Q: What chemical problem does this site on a TetR family regulatory protein from Vibrionaceae pose?

A: A binder must cover nonpolar side chains, mostly on helices, while accommodating the polar and charged groups among them. All structures and binding changes here are computational predictions, not observations.

Q: The target sequence is: MAKITVEQREKNKKEFDLVVEEIFWERGWDAVTLNEVSKRSGKPKPTVQNYYPDRTHFGEALRGKIFPVVMSCLDLSSPSEFKISWETQLSTNRKFRMVVNLLVSNATSEQTNDMTVNGIIRLRHLLSEKWDSEKEAFDSLMWVLGLSVLRLAENRIK

The starting minibinder, 93 residues long, is: MDIIEVLEELLEELREARENPDSDFEEVAESILDKYAEQVPIEENPDAEGAEKRMYYVYHMHKKGLLSREEGFAILENILENLLEKIEEEEEQ

Predicted complex (target, then binder):
């Protein structure tokens, strides 16, 4: 039996969502945990868990926050320009790398699959519409994601 | 007016419109793009030209139902903020 209004719960959720986002931009997806949100917000873990029963709910808090970062950095003029801008941003832009790392590392995870798959599917559809070619959109996206796996794996070794 | 002041004014306009739930994203985006085209010299600044292209893409994506209102505003803000950061870094050199 909750003793707070719907409006107060929504306000609390927005405040927690800001904490989740701050942790993500500071330390990446692996750091977004119940323990870290509890510590950062100063709220008990049971209180935080009431809003975020699992990692999928943390992923939902980041929805709409991370896709704009990727979209603001990319040149969609052509498949060639898209690949160049992606590779450049991957090497020079920390926030871009963090979002790509989230997409790559959670592509096969059931807990964040909806957020990851929707972002990849949306980008694929957007490119297909822009270039009037499903094949070029698919091939280009496959290329940049494959590149990302290789570059992120190299960074982990060093 | 120098480019930094123009961009800061466009960002302020965009942020104010985002906080107004009655504002229409496409009308706001058209206003931002029109003012940008009039006041930002893209001929000598490839980064400014690139930013303009990306803002037009966002506008058209929203028209096609591929972006929500909040995503549209967030992307436009990021584009302008990224451009400002890049210009300011270049001036530090």
């Amino acid at each position: 039996m909750a003793k707070i209004t719907v409006e107060q719960r929504e306000k609390n959720k927005k405040e927690f969502d800001l904490v989740v986002e701050e942790i993500f931009w500071e330390r990446g997806w692996d750091a977004v945990t119940l323990n870290e949100v509890s510590k950062r917000s100063g709220k008990p873990k049971p209180t935080v868990q009431n809003y975020y029963p699992d990692r999928t709910h943390f992923g939902e808090a980041l929805r709409g926050k991370i896709f704009p970062v990727v979209m603001s950095c990319l040149d969609l003029s052509s498949p060639s320009e898209f690949k160049i801008s992606w590779e450049t941003q991957l090497s020079t832009n920390r926030k871009f790398r963090m979002v790509v790392n989230l997409l790559v590392s959670n592509a096969t995870s059931e807990q964040t699959n909806d957020m990851t798959v929707n972002g990849i599917i949306r980008l694929r559809h957007l490119l297909s519409e822009k270039w009037d070619s499903e094949k070029e959109a698919f091939d280009s996206l496959m290329w940049v994601l494959g590149l990302s796996v290789l570059r992120l794996a190299e960074n982990r070794i060093k | 007016m120098d480019i930094i002041e123009v961009l800061e004014e466009l960002l302020e306009e965009l942020r104010e419109a985002r906080e107004n739930p009655d504002s229409d994203f496409e009308e706001v985006a058209e206003s931002i793009l029109d003012k940008y085209a009039e006041q930002v010299p893209i001929e000598e600044n490839p980064d400014a030209e690139g930013a303009e292209k990306r803002m037009y893409y966002v506008y058209h994506m929203h028209k096609k139902g591929l972006l929500s209102r909040e995503e549209g505003f967030a992307i436009l803000e990021n584009i302008l903020e990224n451009l400002l950061e890049k210009i300011e870094e270049e001036e530090e050199q």

Where do they meet?

A: Binder helices 3 and 4 and the loop between them face two target stretches, F67 to S77 and R122 to K130. Each mutant is compared with the template, the best design so far.

Q: Does the binder's I75L plus I79V mutant gain or lose affinity?

A: It loses a great deal of predicted affinity. In helix 4, I75 rests against target P68, M71 and S72, and I79 against S72. The mutant has no reliable pose, so its contacts are unknown and neither mutation can be singled out.

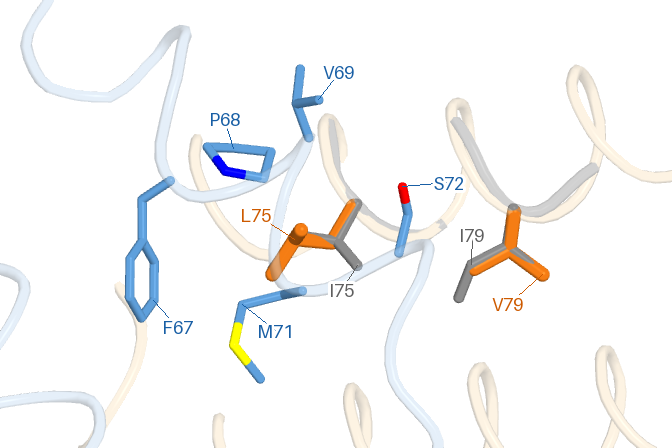
I75L and I79V overlaid on the template's pose near target P68, M71 and S72, with old side chains gray, new ones orange and target residues blue. Only one of the repeated predictions is pictured each time, with dashes for its possible hydrogen bonds; some don't hold up in repeat predictions, and the text doesn't count them.

Q: Which binds more tightly, Y57D or the template?

A: Y57D, in the model. In helix 3, the tyrosine lies against target L76 and K130 and hydrogen-bonds to S77. Aspartate instead forms a salt bridge with K130, while binder M61 gains contact with L76. Pairing the lysine's charge probably outweighs losing the ring. This becomes the template.

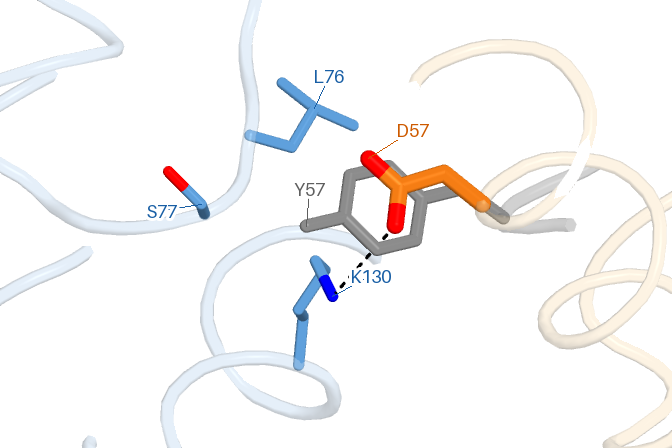
Y57D with target L76, S77 and K130.

Q: Does N45A compromise binding?

A: No, predicted binding is intact. Neither side chain at this loop position makes lasting target contact, and the template stays.

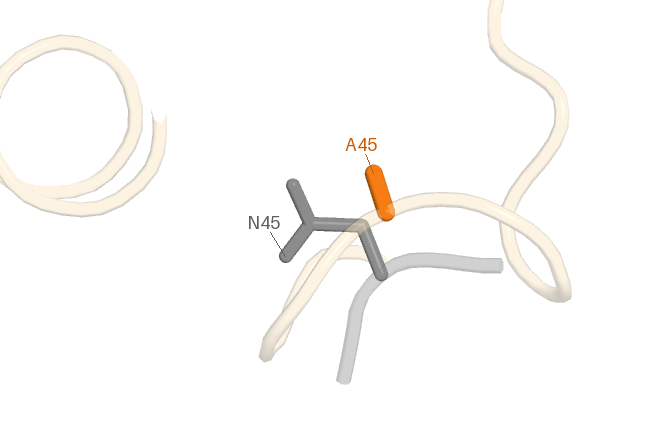
N45A, with no target residue close enough to draw.

Q: Is affinity gained or lost with S68D and N82K?

A: Predicted affinity falls sharply. Binder loop residue 68 only grazes target R122, as serine or aspartate. In helix 4, N82 hydrogen-bonds to target S72, and lysine bonds to that residue's backbone. These small differences don't explain the loss.

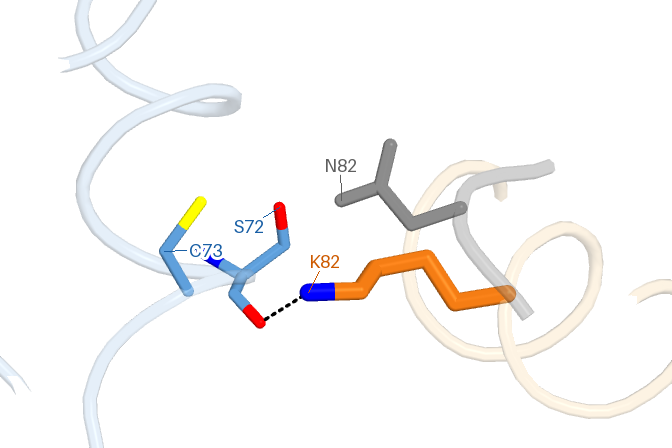
N82K with target S72 and C73.

Q: Which binds better, the template or E71G with I75Q?

A: The template, by a wide computed margin. The mutant cannot be placed with any certainty. Glycine removes E71's salt bridge to target R122 and may loosen helix 4, while glutamine makes the largely nonpolar contact at 75 polar. Either could matter.

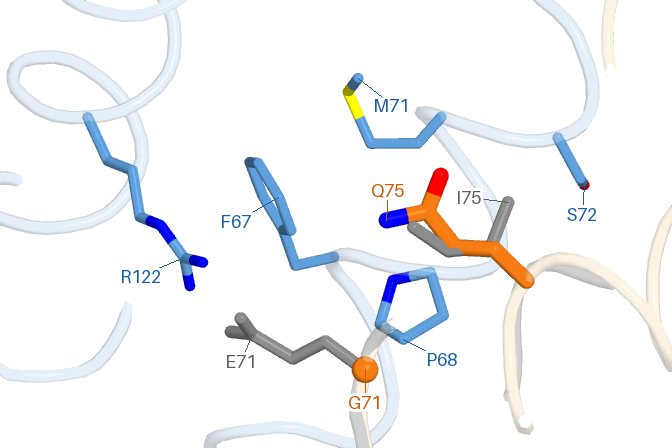
E71G and I75Q overlaid on the template's pose near target P68, M71, S72 and R122.

Q: Does E71D alone harm binding?

A: No, modelled binding holds. The shorter acid still pairs with target R122, although binder L66 loses its backbone hydrogen bond to that arginine. The template is unchanged.

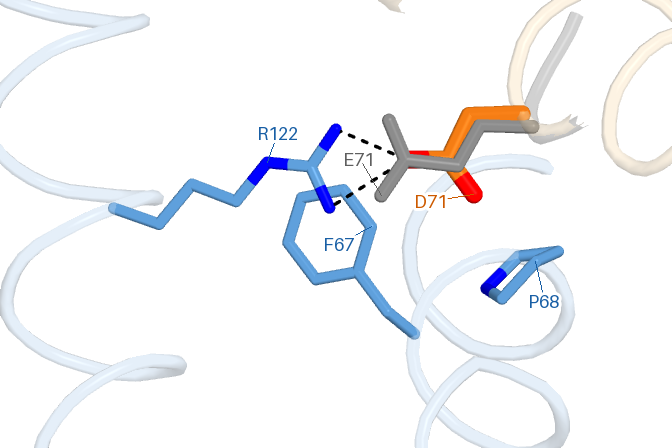
E71D with target F67, P68 and R122.

Q: Do D2E and M61F together raise or lower affinity?

A: They raise predicted affinity. Loop residue 2 has no stable target contact in either form. In helix 3, phenylalanine keeps methionine's contacts with target M71, L76 and L126 and adds K130. A broad, rigid ring plausibly covers this nonpolar patch better, though neither mutation is tested alone. Both enter the template.

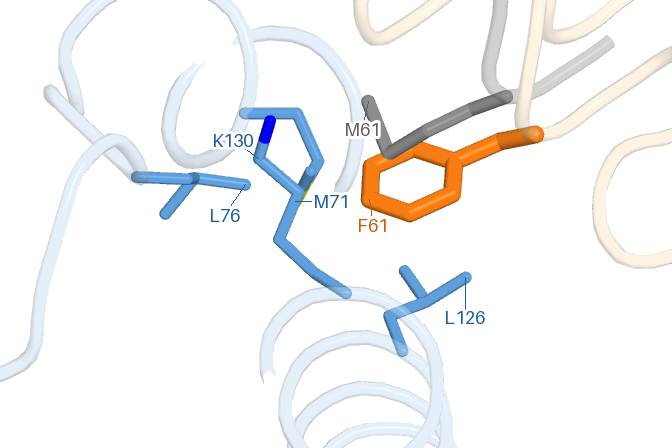
M61F with target M71, L76, L126 and K130.

Q: How does E71K with I75L compare with this template?

A: It is predicted to bind far more weakly, and its pose is unresolved. Lysine replaces the acid paired with target R122 with a like charge, and leucine shifts the branching of the side chain facing P68, M71 and S72. Each heavy loss involving I75L includes another mutation, so its role remains an inference.

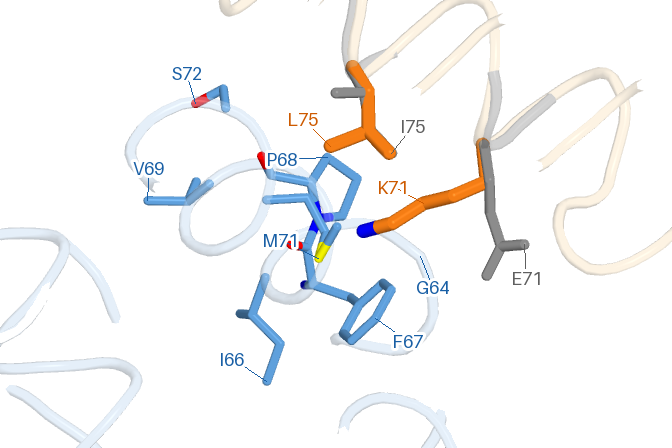
E71K and I75L overlaid on the template's pose near target F67, P68, M71 and S72.

Q: Do E30K and E91M compromise binding?

A: No, computed binding is about the same. These positions, in helices 2 and 4, don't engage the target before or after. Neither mutation is kept.

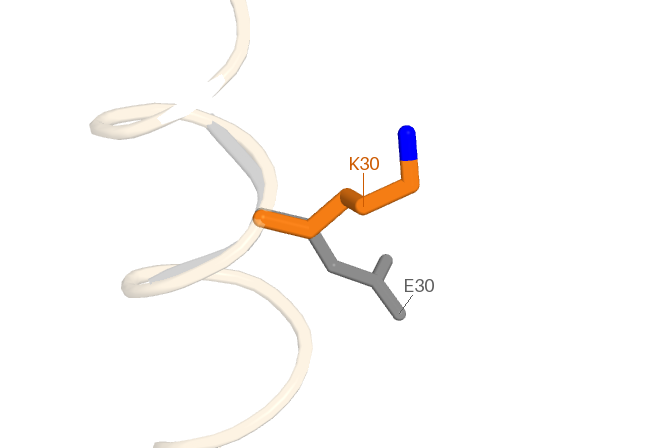
E30K, with no target residue near enough to show.

Q: Does R54W gain or lose affinity?

A: It loses heavily in the prediction. From helix 3, arginine hydrogen-bonds to the backbone of target S72 and lies along C73 and L74. Tryptophan meets M71 and L76 instead. Despite new contacts elsewhere, binder F61 loses target M71, I75 loses S72, and L66 loses its bond to R122. The bulky ring seems to sacrifice a polar anchor and displace its neighbours.

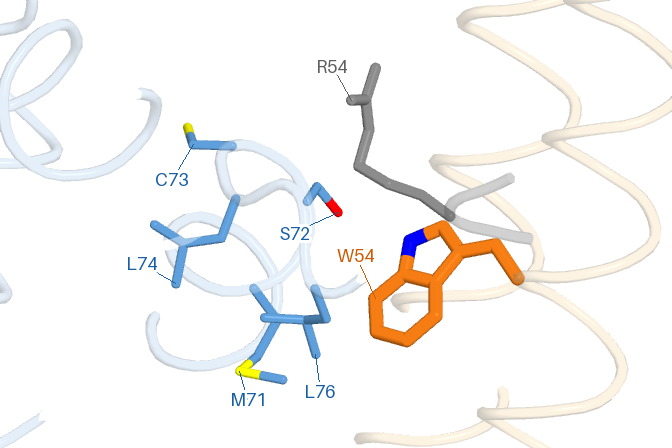
R54W with target M71, S72, C73, L74 and L76.

Q: Which binds more tightly, Q39A with E71T or the template?

A: Neither; they look equivalent in the model, so the template stays. Residue 39, in helix 2, makes no lasting contact. Threonine merely brushes target F67 and R122, and both the salt bridge and L66's backbone bond disappear, while binder D57 nestles against K130. The bridge to R122 therefore appears dispensable.

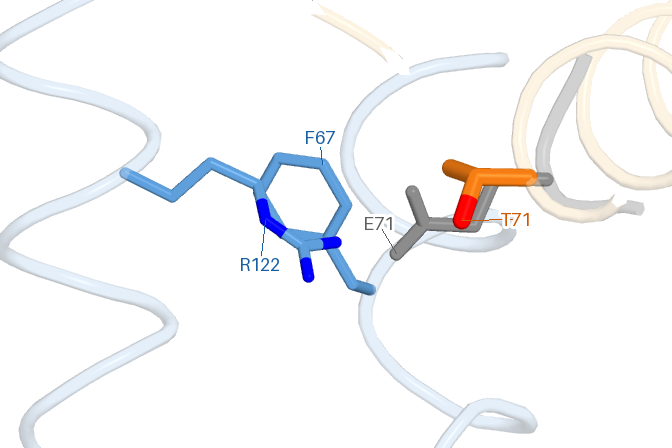
E71T with target F67 and R122.

Q: Is binding compromised by A37I with E71D?

A: No, it is predicted to be intact. Residue 37, in helix 2, stays out of the interface. Aspartate again keeps the bridge to target R122 as L66's bond goes, and binder N78 gains a hydrogen bond to the P68 backbone. Neither mutation is retained.

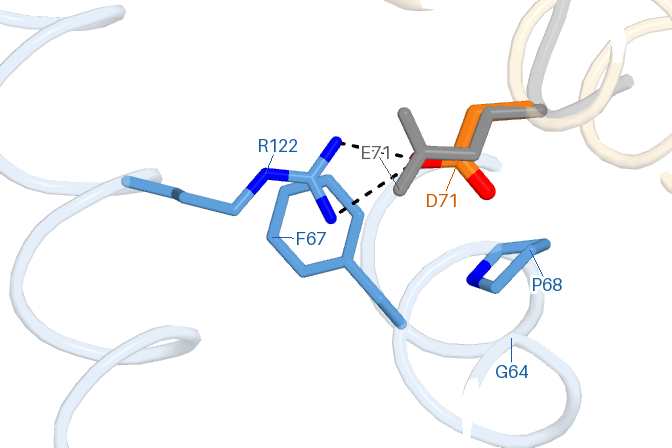
E71D with target G64, F67, P68 and R122.

Q: Does I87Y gain or lose affinity?

A: Neither; predicted affinity is conserved. This part of helix 4 has no persistent target contact with either residue, and the template stands.

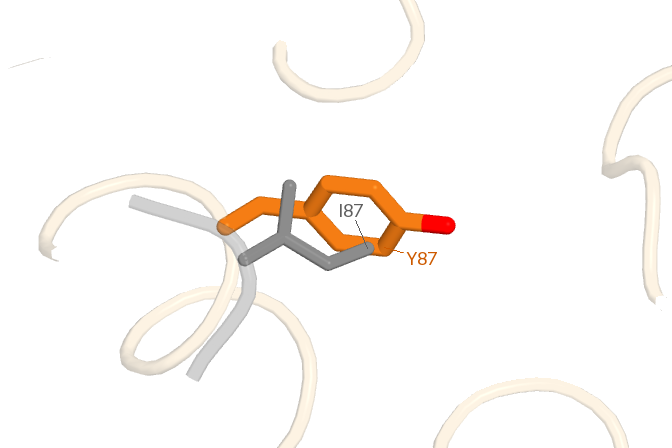
I87Y, with no target residue within drawing range.

Q: Between R54F and the template, which binds better?

A: The template is plainly ahead in the prediction. Phenylalanine touches target M71, S72 and L76 but cannot donate arginine's hydrogen bond. Binder L66 and L67 gain contacts with target H125 and F67, yet I75, I79 and N82 all lose S72. As with tryptophan, added nonpolar contact apparently fails to compensate.

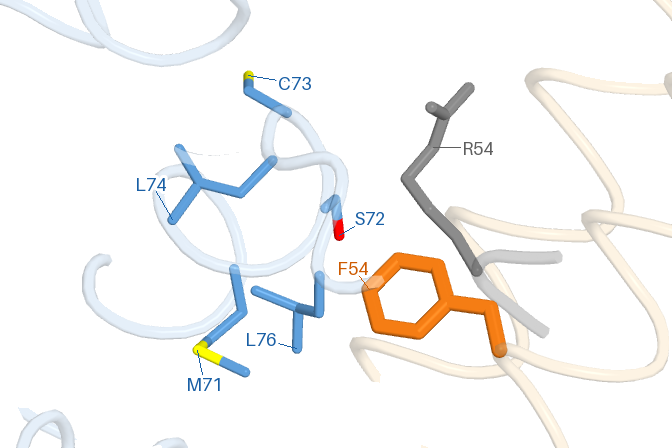
R54F with target M71, S72, C73, L74 and L76.

Q: Do N45Y and I79V weaken binding?

A: No, modelled binding is intact, and the template stays. Loop residue 45 remains uninvolved, and valine still reaches target S72. This tolerance suggests that I75L drives the loss in the first mutant, although the templates differ.

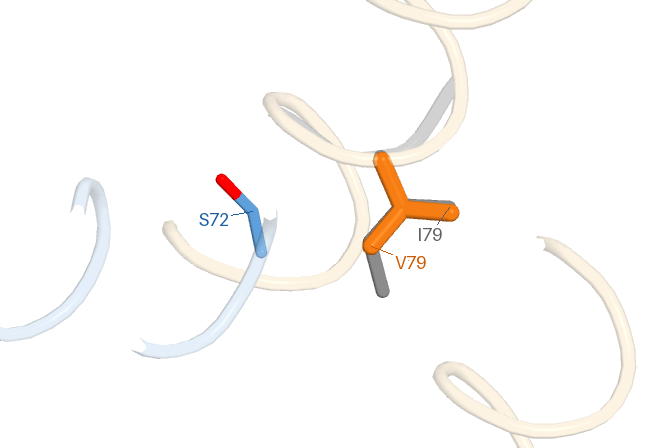
I79V with target S72.

Q: Is affinity gained or lost with L66M?

A: Neither, by prediction. Methionine keeps this loop residue's backbone bond to target R122 and its contacts with L126 and E129, and also reaches H125. Either nonpolar chain seems to serve, so leucine remains.

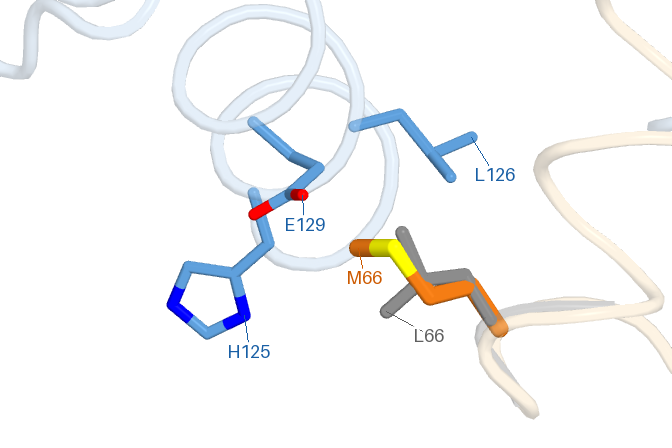
L66M with target H125, L126 and E129.

Q: Which binds more tightly, N78Y or the template?

A: They look equivalent in the model. In helix 4, asparagine only skims target P68, V69 and S72, whereas tyrosine settles against P68 and V69. The closer contact brings no evident benefit and isn't carried forward.

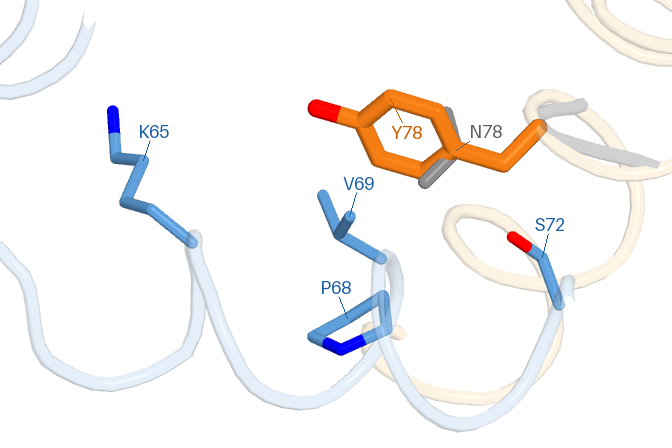
N78Y with target K65, P68, V69 and S72.

Q: Does K53Q with R54F compromise binding?

A: Yes, predicted binding is plainly weaker. Residue 53, in helix 3, trades a faint contact with target S77 for one with K130. Phenylalanine touches S72 without the hydrogen bond, and binder I75, I79 and N82 again lose that serine. R54F alone behaves similarly, so it probably accounts for the loss.

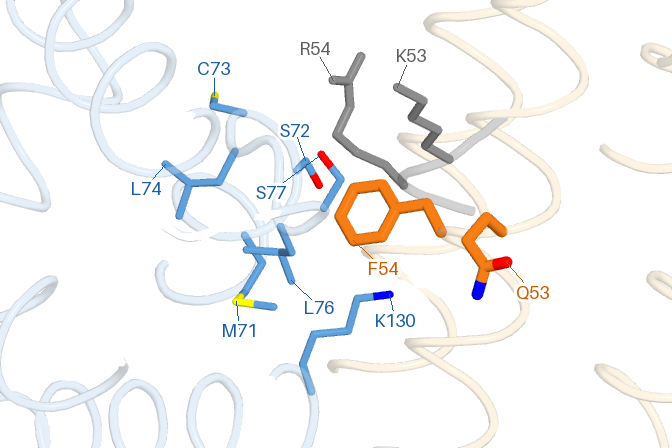
K53Q and R54F with target M71, S72, C73, L74, L76, S77 and K130.

Q: Which design is best overall?

A: The one carrying D2E, Y57D and M61F, which has a confidently modelled interface and is predicted to bind far better than the start: MEIIEVLEELLEELREARENPDSDFEEVAESILDKYAEQVPIEENPDAEGAEKRMYDVYHFHKKGLLSREEGFAILENILENLLEKIEEEEEQ

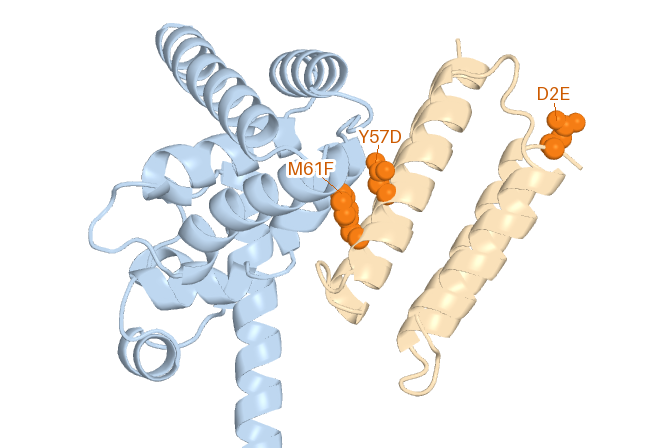
The final complex, with the target pale blue, the binder pale orange and side chains that differ from the start as orange spheres.

Q: What does this target want from a binder?

A: On helix 3, the predictions favor arginine at 54 to bond with the target's S72 backbone, aspartate at 57 to pair with K130, and probably phenylalanine at 61 to cover M71, L76 and L126. In the loop, leucine or methionine at 66 suits target L126.

On helix 4, they favor keeping I75 against target P68, M71 and S72, and N82 bonded to S72, though neither is mutated alone. Binder A74 also meets P68 but is untested. Position 79 accepts isoleucine or valine, and 71 accepts either acid or threonine.

They argue against tryptophan or phenylalanine at 54, the tested pairs that replace I75, and S68D with N82K. Mutations confined to positions outside the interface make little predicted difference, and extra contact alone is no guarantee of a gain.